# A minibinder against the strand surface of a Herbaspirillum DUF1877 protein

The binder covered a surface built mostly from β-strands on a DUF1877 family protein from Herbaspirillum huttiense. Its first strand made backbone hydrogen bonds to two target segments, one near each end of the chain, while its side chains reached neighboring strands, helices and loops.

Target sequence: MKDHEIPEGEIIESLKLEKSWEALHFLLSASTSEGEDAAQFLLSGKILEDVSEHVAIQQADAVSAFKIILENTSDVELAARFDPAKMDAAQIYPGNWNARGFSYLEEYLGPLRLFIGLHANKGNGILVVIA

Starting binder, 84 residues: QKILRFVVLLAKKAGDEIEVLEVRAIIRENDDGTISLFLRLKMKINGRPREFEFLMGAYPKSEKDDIKASLGPFVRVEDDDDDD

Co-folded model of the target and the binder:
Amino acid sequence: MKDHEIPEGEIIESLKLEKSWEALHFLLSASTSEGEDAAQFLLSGKILEDVSEHVAIQQADAVSAFKIILENTSDVELAARFDPAKMDAAQIYPGNWNARGFSYLEEYLGPLRLFIGLHANKGNGILVVIA
Amino acid sequence: QKILRFVVLLAKKAGDEIEVLEVRAIIRENDDGTISLFLRLKMKINGRPREFEFLMGAYPKSEKDDIKASLGPFVRVEDDDDDD
């Protein structure tokens, strides 16, 4: 039996953050006094140089560290950090933030927590594709 | 040319070597008057070629030109329904 004929990752799990990614990053990374590398997850990691779009590889240890960031930062705490005027001043994509914008972000927070938790527990890494 | 931005997170096993060969948006027209936008990834995983497509969303056909303009050369429209 040749095990190398079975594609690794044949059931590839993915999560779409769509347009929430920069706002989530802004809120999560602003929570640390040090700008902790683990909180930089969505915009850090090993950036692939041969691709015209942003593709970064986050290894299992970065995924586990981001899980801890997410576990230590509640939705209530993130809602308190949500500030449309500051986010627009910082040019956080997609812009034109308003008081209802956090409800949009909440749609992605639950799935993000579950996805990161699942793969941290499996010891998996994550490709972050921004396109 | 990068007005429309998506983030997709893809799980990989620890130790897998990843080489990304192509990242592209694909527009396909549906029979119901909508379009589907896909993100196509071509890569090698441990030297073996793999291709993935992720449905990013469905939009009214009227938005097709705006989406194409927003994505620029990143997008490819697969509209092989030419009657030639």
């Amino acid at each position: 039996m040749k095990d190398h004929e079975i594609p690794e990752g044949e059931i590839i799990e993915s999560l779409k953050l769509e347009k929430s990614w920069e706002a989530l990053h802004f809120l999560l990374s602003a929570s640390t006094s040090e700008g902790e590398d683990a909180a930089q997850f969505l915009l850090s990691g090993k950036i692939l140089e041969d691709v015209s779009e942003h593709v970064a590889i986050q290894q299992a240890d970065a995924v586990s560290a981001f899980k801890i960031i997410l576990e230590n930062t509640s939705d209530v705490e993130l809602a308190a950090r949500f500030d449309p005027a500051k986010m627009d001043a910082a040019q956080i994509y997609p812009g034109n933030w308003n008081a209802r914008g956090f409800s949009y972000l909440e749609e992605y927070l639950g799935p993000l927590r579950l996805f990161i938790g699942l793969h941290a527990n499996k010891g998996n890494g994550i490709l972050v594709v921004i396109a | 040319q990068k007005i429309l931005r998506f983030v997709v997170l893809l799980a990989k096993k620890a130790g897998d070597e990843i080489e990304v060969l192509e990242v592209r948006a694909i527009i396909r027209e549906n029979d119901d008057g909508t379009i589907s936008l896909f993100l196509r990834l071509k890569m090698k995983i441990n030297g073996r070629p793999r291709e993935f497509e992720f449905l990013m969303g469905a939009y009214p056909k009227s938005e097709k030109d705006d989406i194409k303009a927003s994505l620029g050369p990143f997008v490819r429209v697969e509209d092989d329904d030419d009657d030639d």

All structures and changes in binding described here were predicted, not measured. Each trial made one substitution in the template, meaning the best design up to that point, and was compared with it.

## The first strand and its surroundings

Predicted affinity fell with the first substitution, Lys12→Arg, at the end of the binder's first strand. The lysine had hydrogen-bonded to target Gln59, rested against Gly125 and Leu127, and paired its backbone with Gly125. Arginine preserved the charge, but the variant could not be placed reliably on the target. Its broad guanidinium group may have suited the site less well, though no dependable contacts were available to confirm that.

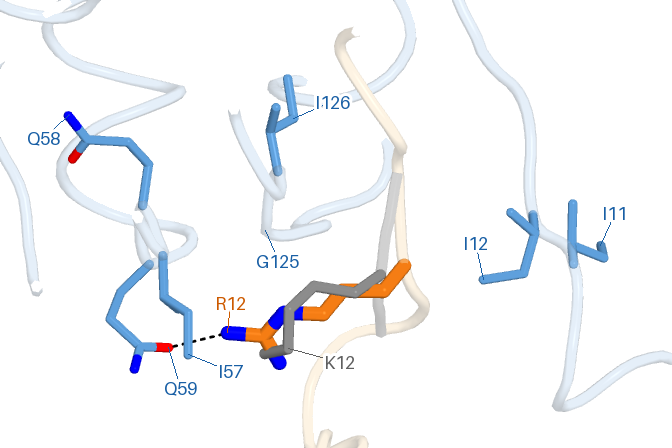
Binder Lys12→Arg, with the old side chain in gray, the new one in orange, and target residues including Ile57, Gln59 and Gly125 in blue. In every panel, a dashed line is a polar contact in that particular model; a bond that most other predictions lack is treated as absent in the text.

Leu10→Thr, on the same strand, also lowered predicted affinity. Leucine had lain against target Ile12, Ser14 and Leu127. Threonine kept the backbone hydrogen bond to Leu127 but packed against Ile12 alone, suggesting that a shorter, more polar side chain covered too little of this largely nonpolar patch.

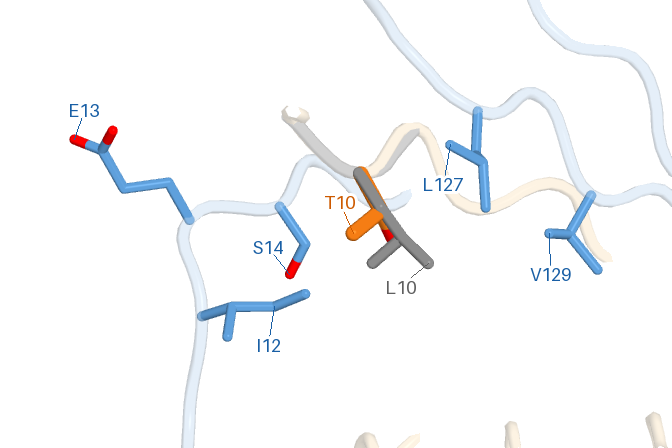
Binder Leu10→Thr beside target Ile12, Ser14 and Leu127.

On the binder's fourth strand, Arg48→Gln left predicted affinity about the same. Neither side chain made a lasting contact with the target, so the charge seemed to contribute little. A hydrogen bond from the backbone of binder Ile3 to target Tyr93 disappeared without evident cost, and the substitution was not kept.

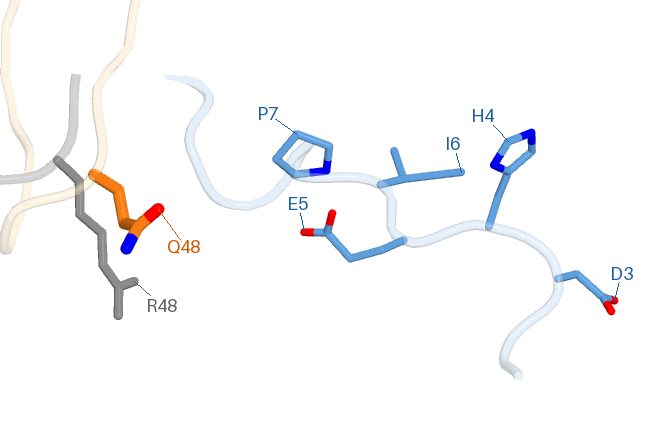
Binder Arg48→Gln with the target stretch from Asp3 to Pro7.

With Lys13→Phe, in the loop after the first strand, predicted affinity fell sharply. The lysine had only grazed target Asn124, and the variant had no trustworthy binding arrangement. So slight a contact did not explain so large a loss. A rigid, nonpolar ring may have been awkward in a loop that had held a flexible, charged residue.

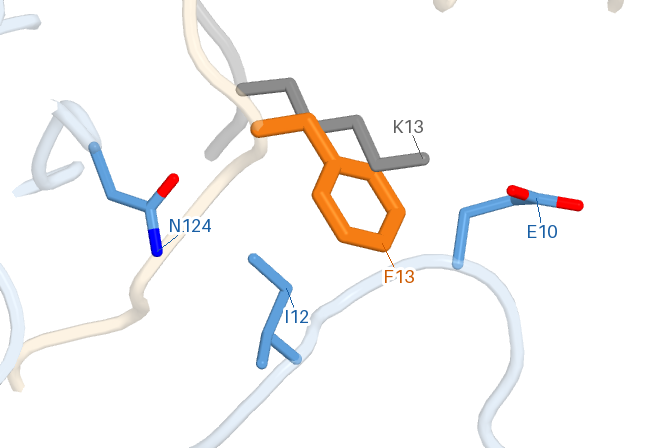
Binder Lys13→Phe with target Glu10, Ile12 and Asn124.

## The nonpolar faces of the target's sheet

Val20→Gln, on the binder's second strand, brought predicted affinity down. Valine had sat against target Leu48, Val51 and Val55, an entirely aliphatic cluster. The variant's position on the target was uncertain, but a plausible reading was that glutamine's amide would have had to shed water among side chains offering no hydrogen bonds in return.

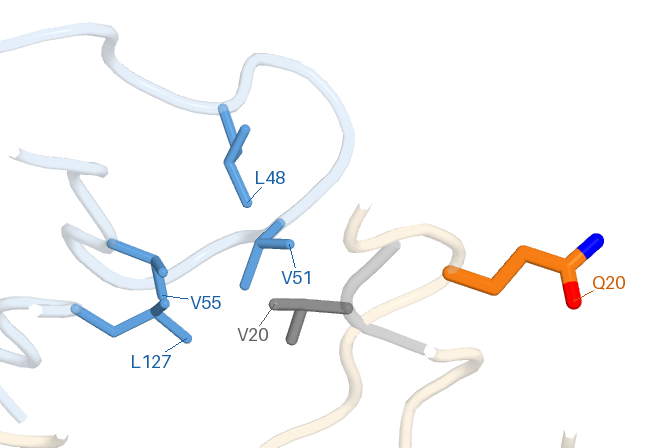
Binder Val20→Gln, overlaid on the template's pose, with target Leu48, Val51, Val55 and Leu127.

Predicted affinity also fell after Leu9→Val, in the middle of the first strand. Leucine had reached into a hydrophobic pocket formed by target Leu15, Leu17, Phe115, Ile126 and Val128. Valine held the backbone bond to Leu15 and most of the packing, but lost Leu17, probably because it was a carbon shorter and branched closer to the backbone. Nearby, binder Leu10 and Phe52 lost contact with target Ile12, Leu10 met target Ile11 instead, and binder Ala11 gained a backbone bond to Ile12.

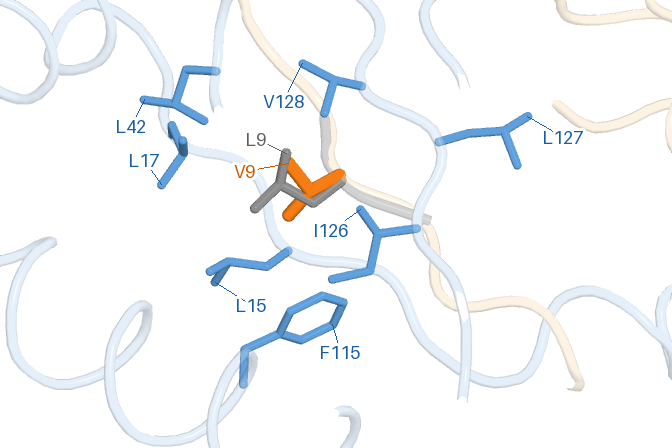
Binder Leu9→Val among target Leu15, Leu17, Phe115, Ile126 and Val128.

Lys12→Thr made no appreciable difference to predicted affinity. Threonine gave up the hydrogen bond to target Gln59 and formed one to the backbone of Gly125, while retaining the main-chain pairing and the contact with Leu127. One polar interaction may have compensated for the other, and a positive charge appeared unnecessary here. The template kept its lysine.

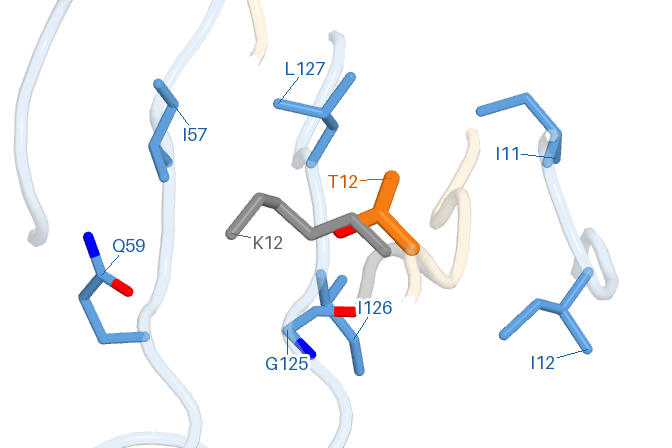
Binder Lys12→Thr near target Gln59, Gly125 and Leu127.

A steep fall in predicted affinity followed Met43→Lys, on the binder's third strand. Methionine had made only glancing contact with target Leu127, and the lysine variant yielded no reliable complex. Losing that contact hardly accounted for the result. Introducing a charge near a nonpolar surface, or disturbing the binder's own packing, might have done so.

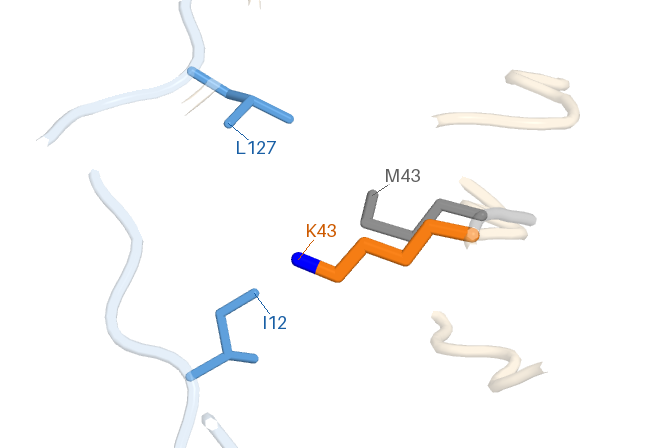
Binder Met43→Lys, overlaid on the template's pose, with target Ile12 and Leu127.

Lys12→Phe raised predicted affinity, and this variant replaced the starting design as the template. Phenylalanine lost the hydrogen bond to target Gln59 but added packing against Ile57 and Ile126, while keeping the contacts with Gly125 and Leu127. The ring probably used nonpolar surface that lysine and threonine had left uncovered. The contacts around target Ile11 and Ile12 shifted too, but much the same shift had accompanied Leu9→Val and Lys12→Thr, making it an unlikely source of the gain.

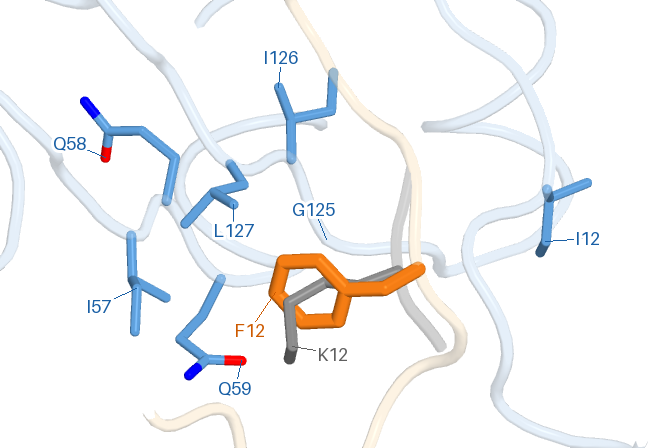
Binder Lys12→Phe with target Ile57, Gly125, Ile126 and Leu127.

## The rim of the interface

Predicted affinity held steady with Glu51→Asp, on the fourth strand. Neither acid engaged the target consistently, so shortening the side chain while conserving its charge apparently altered little at the interface. Glu51 stayed in the template.

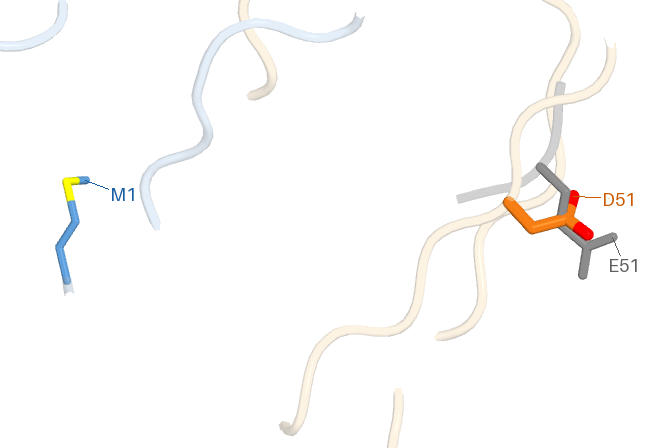
Binder Glu51→Asp with target Met1.

Val20→Leu likewise left predicted affinity essentially unchanged and was not carried forward. In this template, valine touched target Leu127 as well as Leu48, Val51 and Val55, and leucine kept all but Leu127. Taken with the glutamine trial, this suggested that the patch favored a hydrocarbon side chain but allowed some latitude in size.

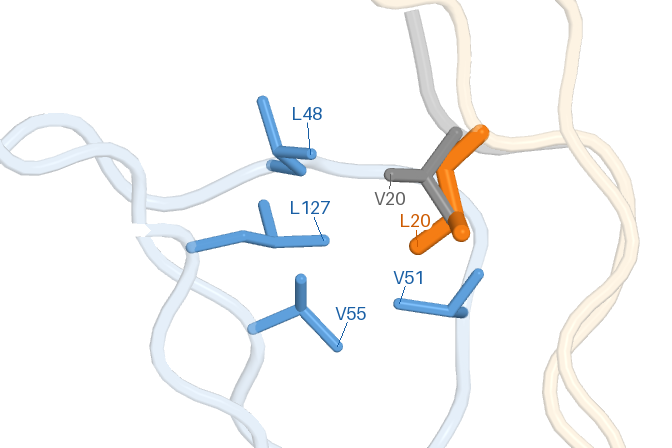
Binder Val20→Leu beside target Leu48, Val51, Val55 and Leu127.

In the loop following the first strand, Ala14→Gln had little effect on predicted affinity. Both residues merely brushed target Gly123 and Asn124. There seemed to be room for the longer side chain, but its amide found no steady partner on the target, and alanine was retained.

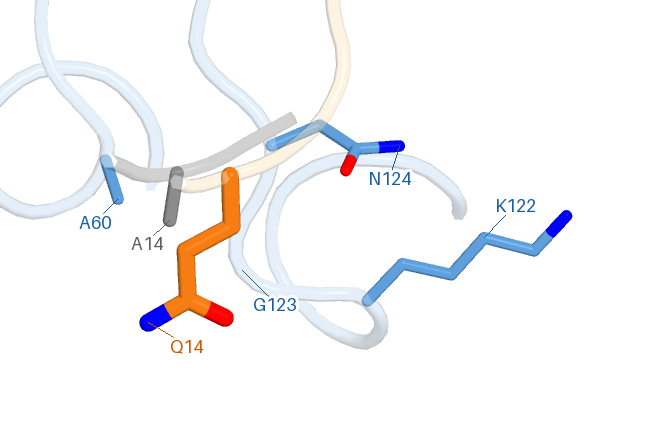
Binder Ala14→Gln near target Lys122, Gly123 and Asn124.

## The paired strands at the center

Leu10→Glu caused predicted affinity to fall. Leucine had packed against target Ile11, Ser14 and Leu127 in this template, whereas glutamate kept only the backbone bond to Leu127. The binder also lost the backbone bond from Ala11 to target Ile12, along with the contacts of Ile18 with target Ile57 and Ile45 with target Glu10. As with threonine, the main-chain bond at position 10 survived while packing was lost, pointing to a need for a nonpolar side chain.

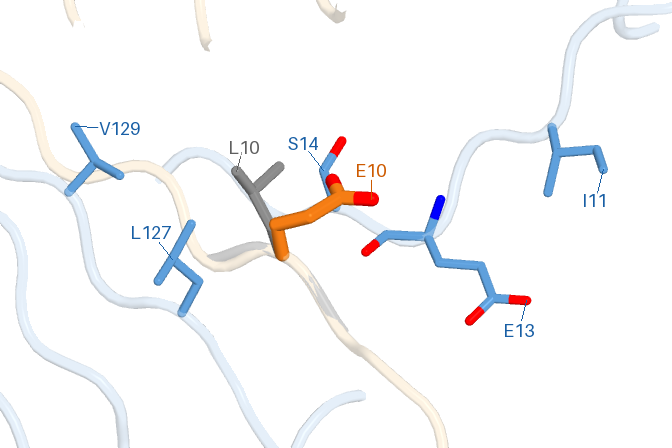
Binder Leu10→Glu with target Ile11, Ser14 and Leu127.

Predicted affinity rose with Leu9→Met, which joined Phe12 in the template. Methionine touched the same target residues as leucine (Leu15, Leu17, Phe115, Ile126 and Val128) and kept the backbone bond to Leu15, so its partners alone did not explain the gain. A longer, unbranched chain may have fitted the pocket more closely, consistent with the loss seen for the shorter valine. Elsewhere, binder Phe6 gained packing against target Lys16 and binder Met43 against Leu127, while binder Leu10 lost Ser14.

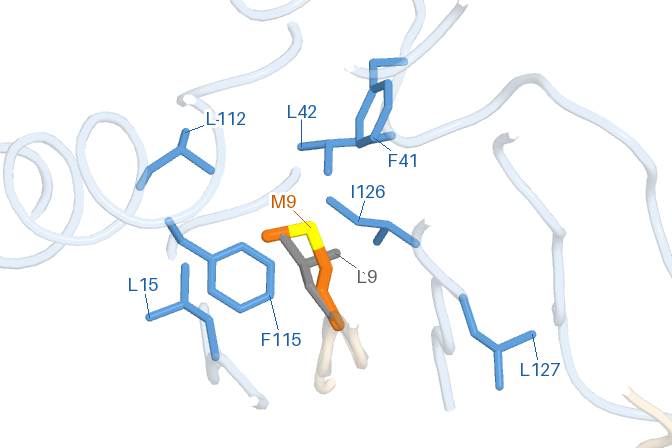
Binder Leu9→Met among target Leu15, Phe41, Leu42, Leu112, Phe115 and Ile126.

Phe12→Ala sent predicted affinity sharply down. The ring had covered target Ile57, Gly125, Ile126 and Leu127, and without it no dependable bound structure emerged. Alanine could in principle have made the same backbone bond, but a methyl group could hardly have spanned that surface. This supported the inference that the ring's packing mattered, and Phe12 stayed.

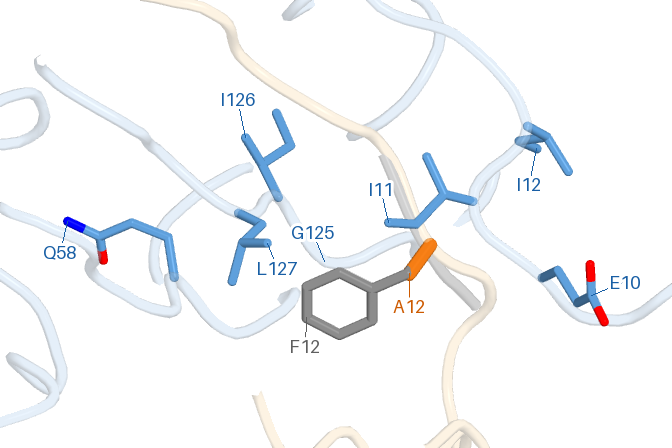
Binder Phe12→Ala with target Gly125, Ile126 and Leu127.

## Along the target's N-terminal segment

On the fourth strand, Phe54→Leu lowered predicted affinity. Phenylalanine had rested on target Ser14, while leucine made no persistent contact, perhaps because it lacked the ring's reach. Binder Arg5 also lost its hydrogen bond and packing with target Trp21, and binder Phe6 lost Lys16. New contacts, from binder Phe6 and Phe74 to target Ala131 and from binder Leu10 to Ser14, evidently did not make up the difference.

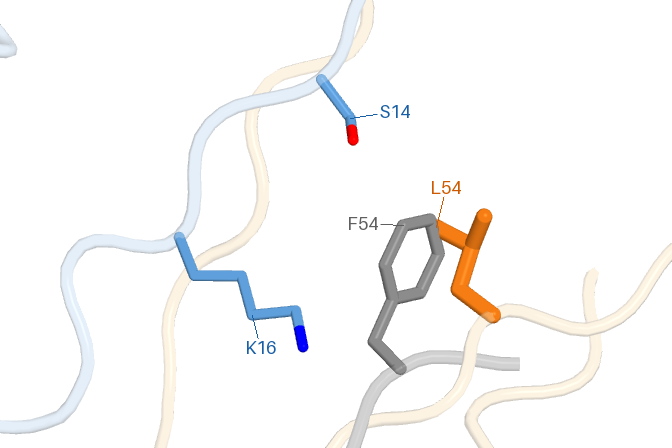
Binder Phe54→Leu beside target Ser14 and Lys16.

With Val7→Ala, early in the first strand, predicted affinity rose, and the substitution entered the template. Valine had packed against target Leu17, Trp21 and Ile130. Alanine packed against Trp21 alone, while preserving the backbone bonds to Leu17 and Glu18. The reduced contact did not explain the improvement. Valine may have crowded the site, with the smaller residue letting the paired strands settle more comfortably.

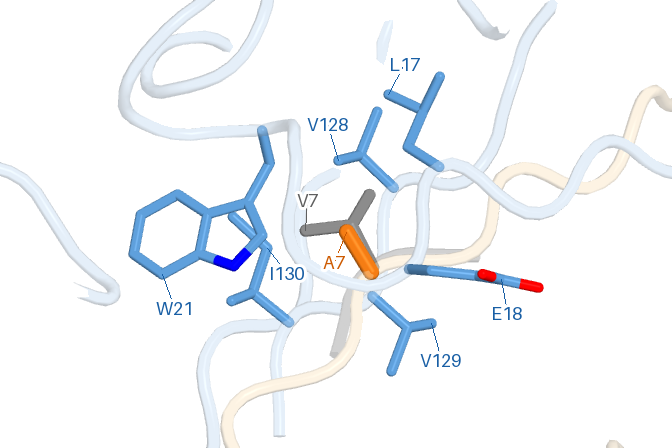
Binder Val7→Ala with target Leu17, Glu18, Trp21 and Ile130.

Glu53→His, on the binder's fourth strand, left predicted affinity about level and was not adopted. Neither residue held a stable contact with the target, which probably explained why exchanging a carboxylate for an imidazole ring mattered so little.

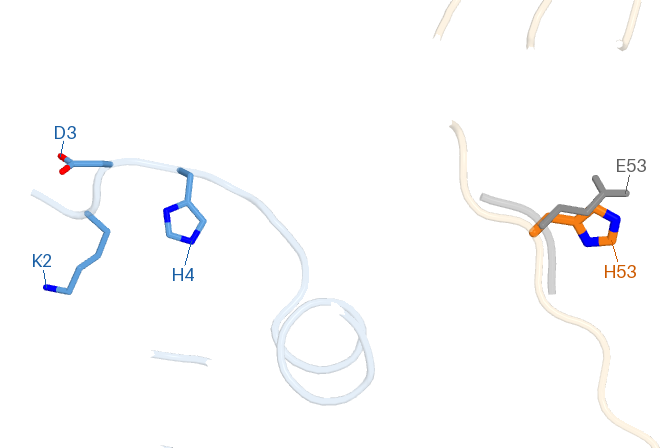
Binder Glu53→His with target Lys2, Asp3 and His4.

Predicted affinity scarcely moved with Phe38→Tyr, on the third strand. The ring had no sustained contact with the target, and the added hydroxyl created none. The template kept phenylalanine.

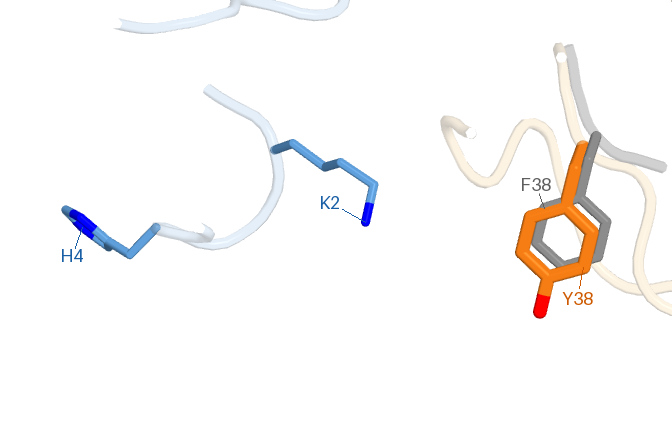
Binder Phe38→Tyr with target Lys2 and His4.

## The interface as a whole

The best design combined Val7→Ala, Leu9→Met and Lys12→Phe. Its predicted affinity was far above that of the starting binder, and its interface was modelled with confidence.

Final binder: QKILRFAVMLAFKAGDEIEVLEVRAIIRENDDGTISLFLRLKMKINGRPREFEFLMGAYPKSEKDDIKASLGPFVRVEDDDDDD

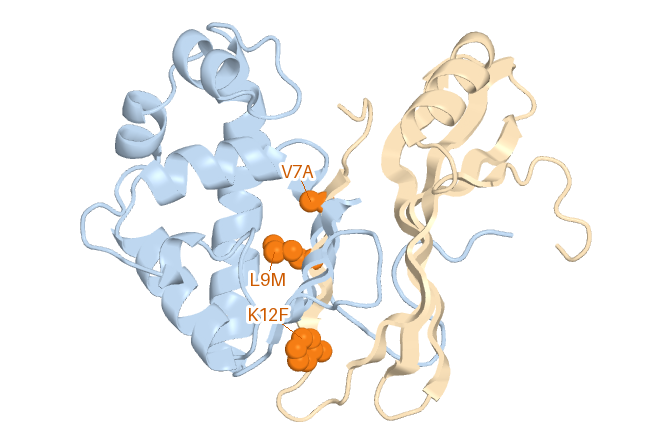
The final complex, with the target in pale blue, the binder in pale orange, and the side chains that differed from the start as orange spheres.

The predictions favored a binder whose first strand, from Phe6 to Phe12, paired through its backbone with both target segments, Glu13 to Glu18 and Gly125 to Ala131. Along that strand, they preferred a nonpolar side chain sized for each site. That meant a small alanine at position 7 beside target Trp21, a flexible methionine at 9 in the pocket by Leu15 and Phe115, a leucine at 10 near Ile12, and an aromatic ring at 12 against Ile57, Ile126 and Leu127.

Around that strand, the predictions favored an aliphatic residue at binder position 20 and phenylalanine at 54, and were indifferent to the substitutions tried at 14, 38, 48, 51 and 53. The changes to avoid were polar residues at 10 or 20, shorter side chains at 9 or 54, and alanine or arginine at 12. Phenylalanine at 13 and lysine at 43 also carried large predicted penalties, so a residue with little direct contact was not necessarily free to change.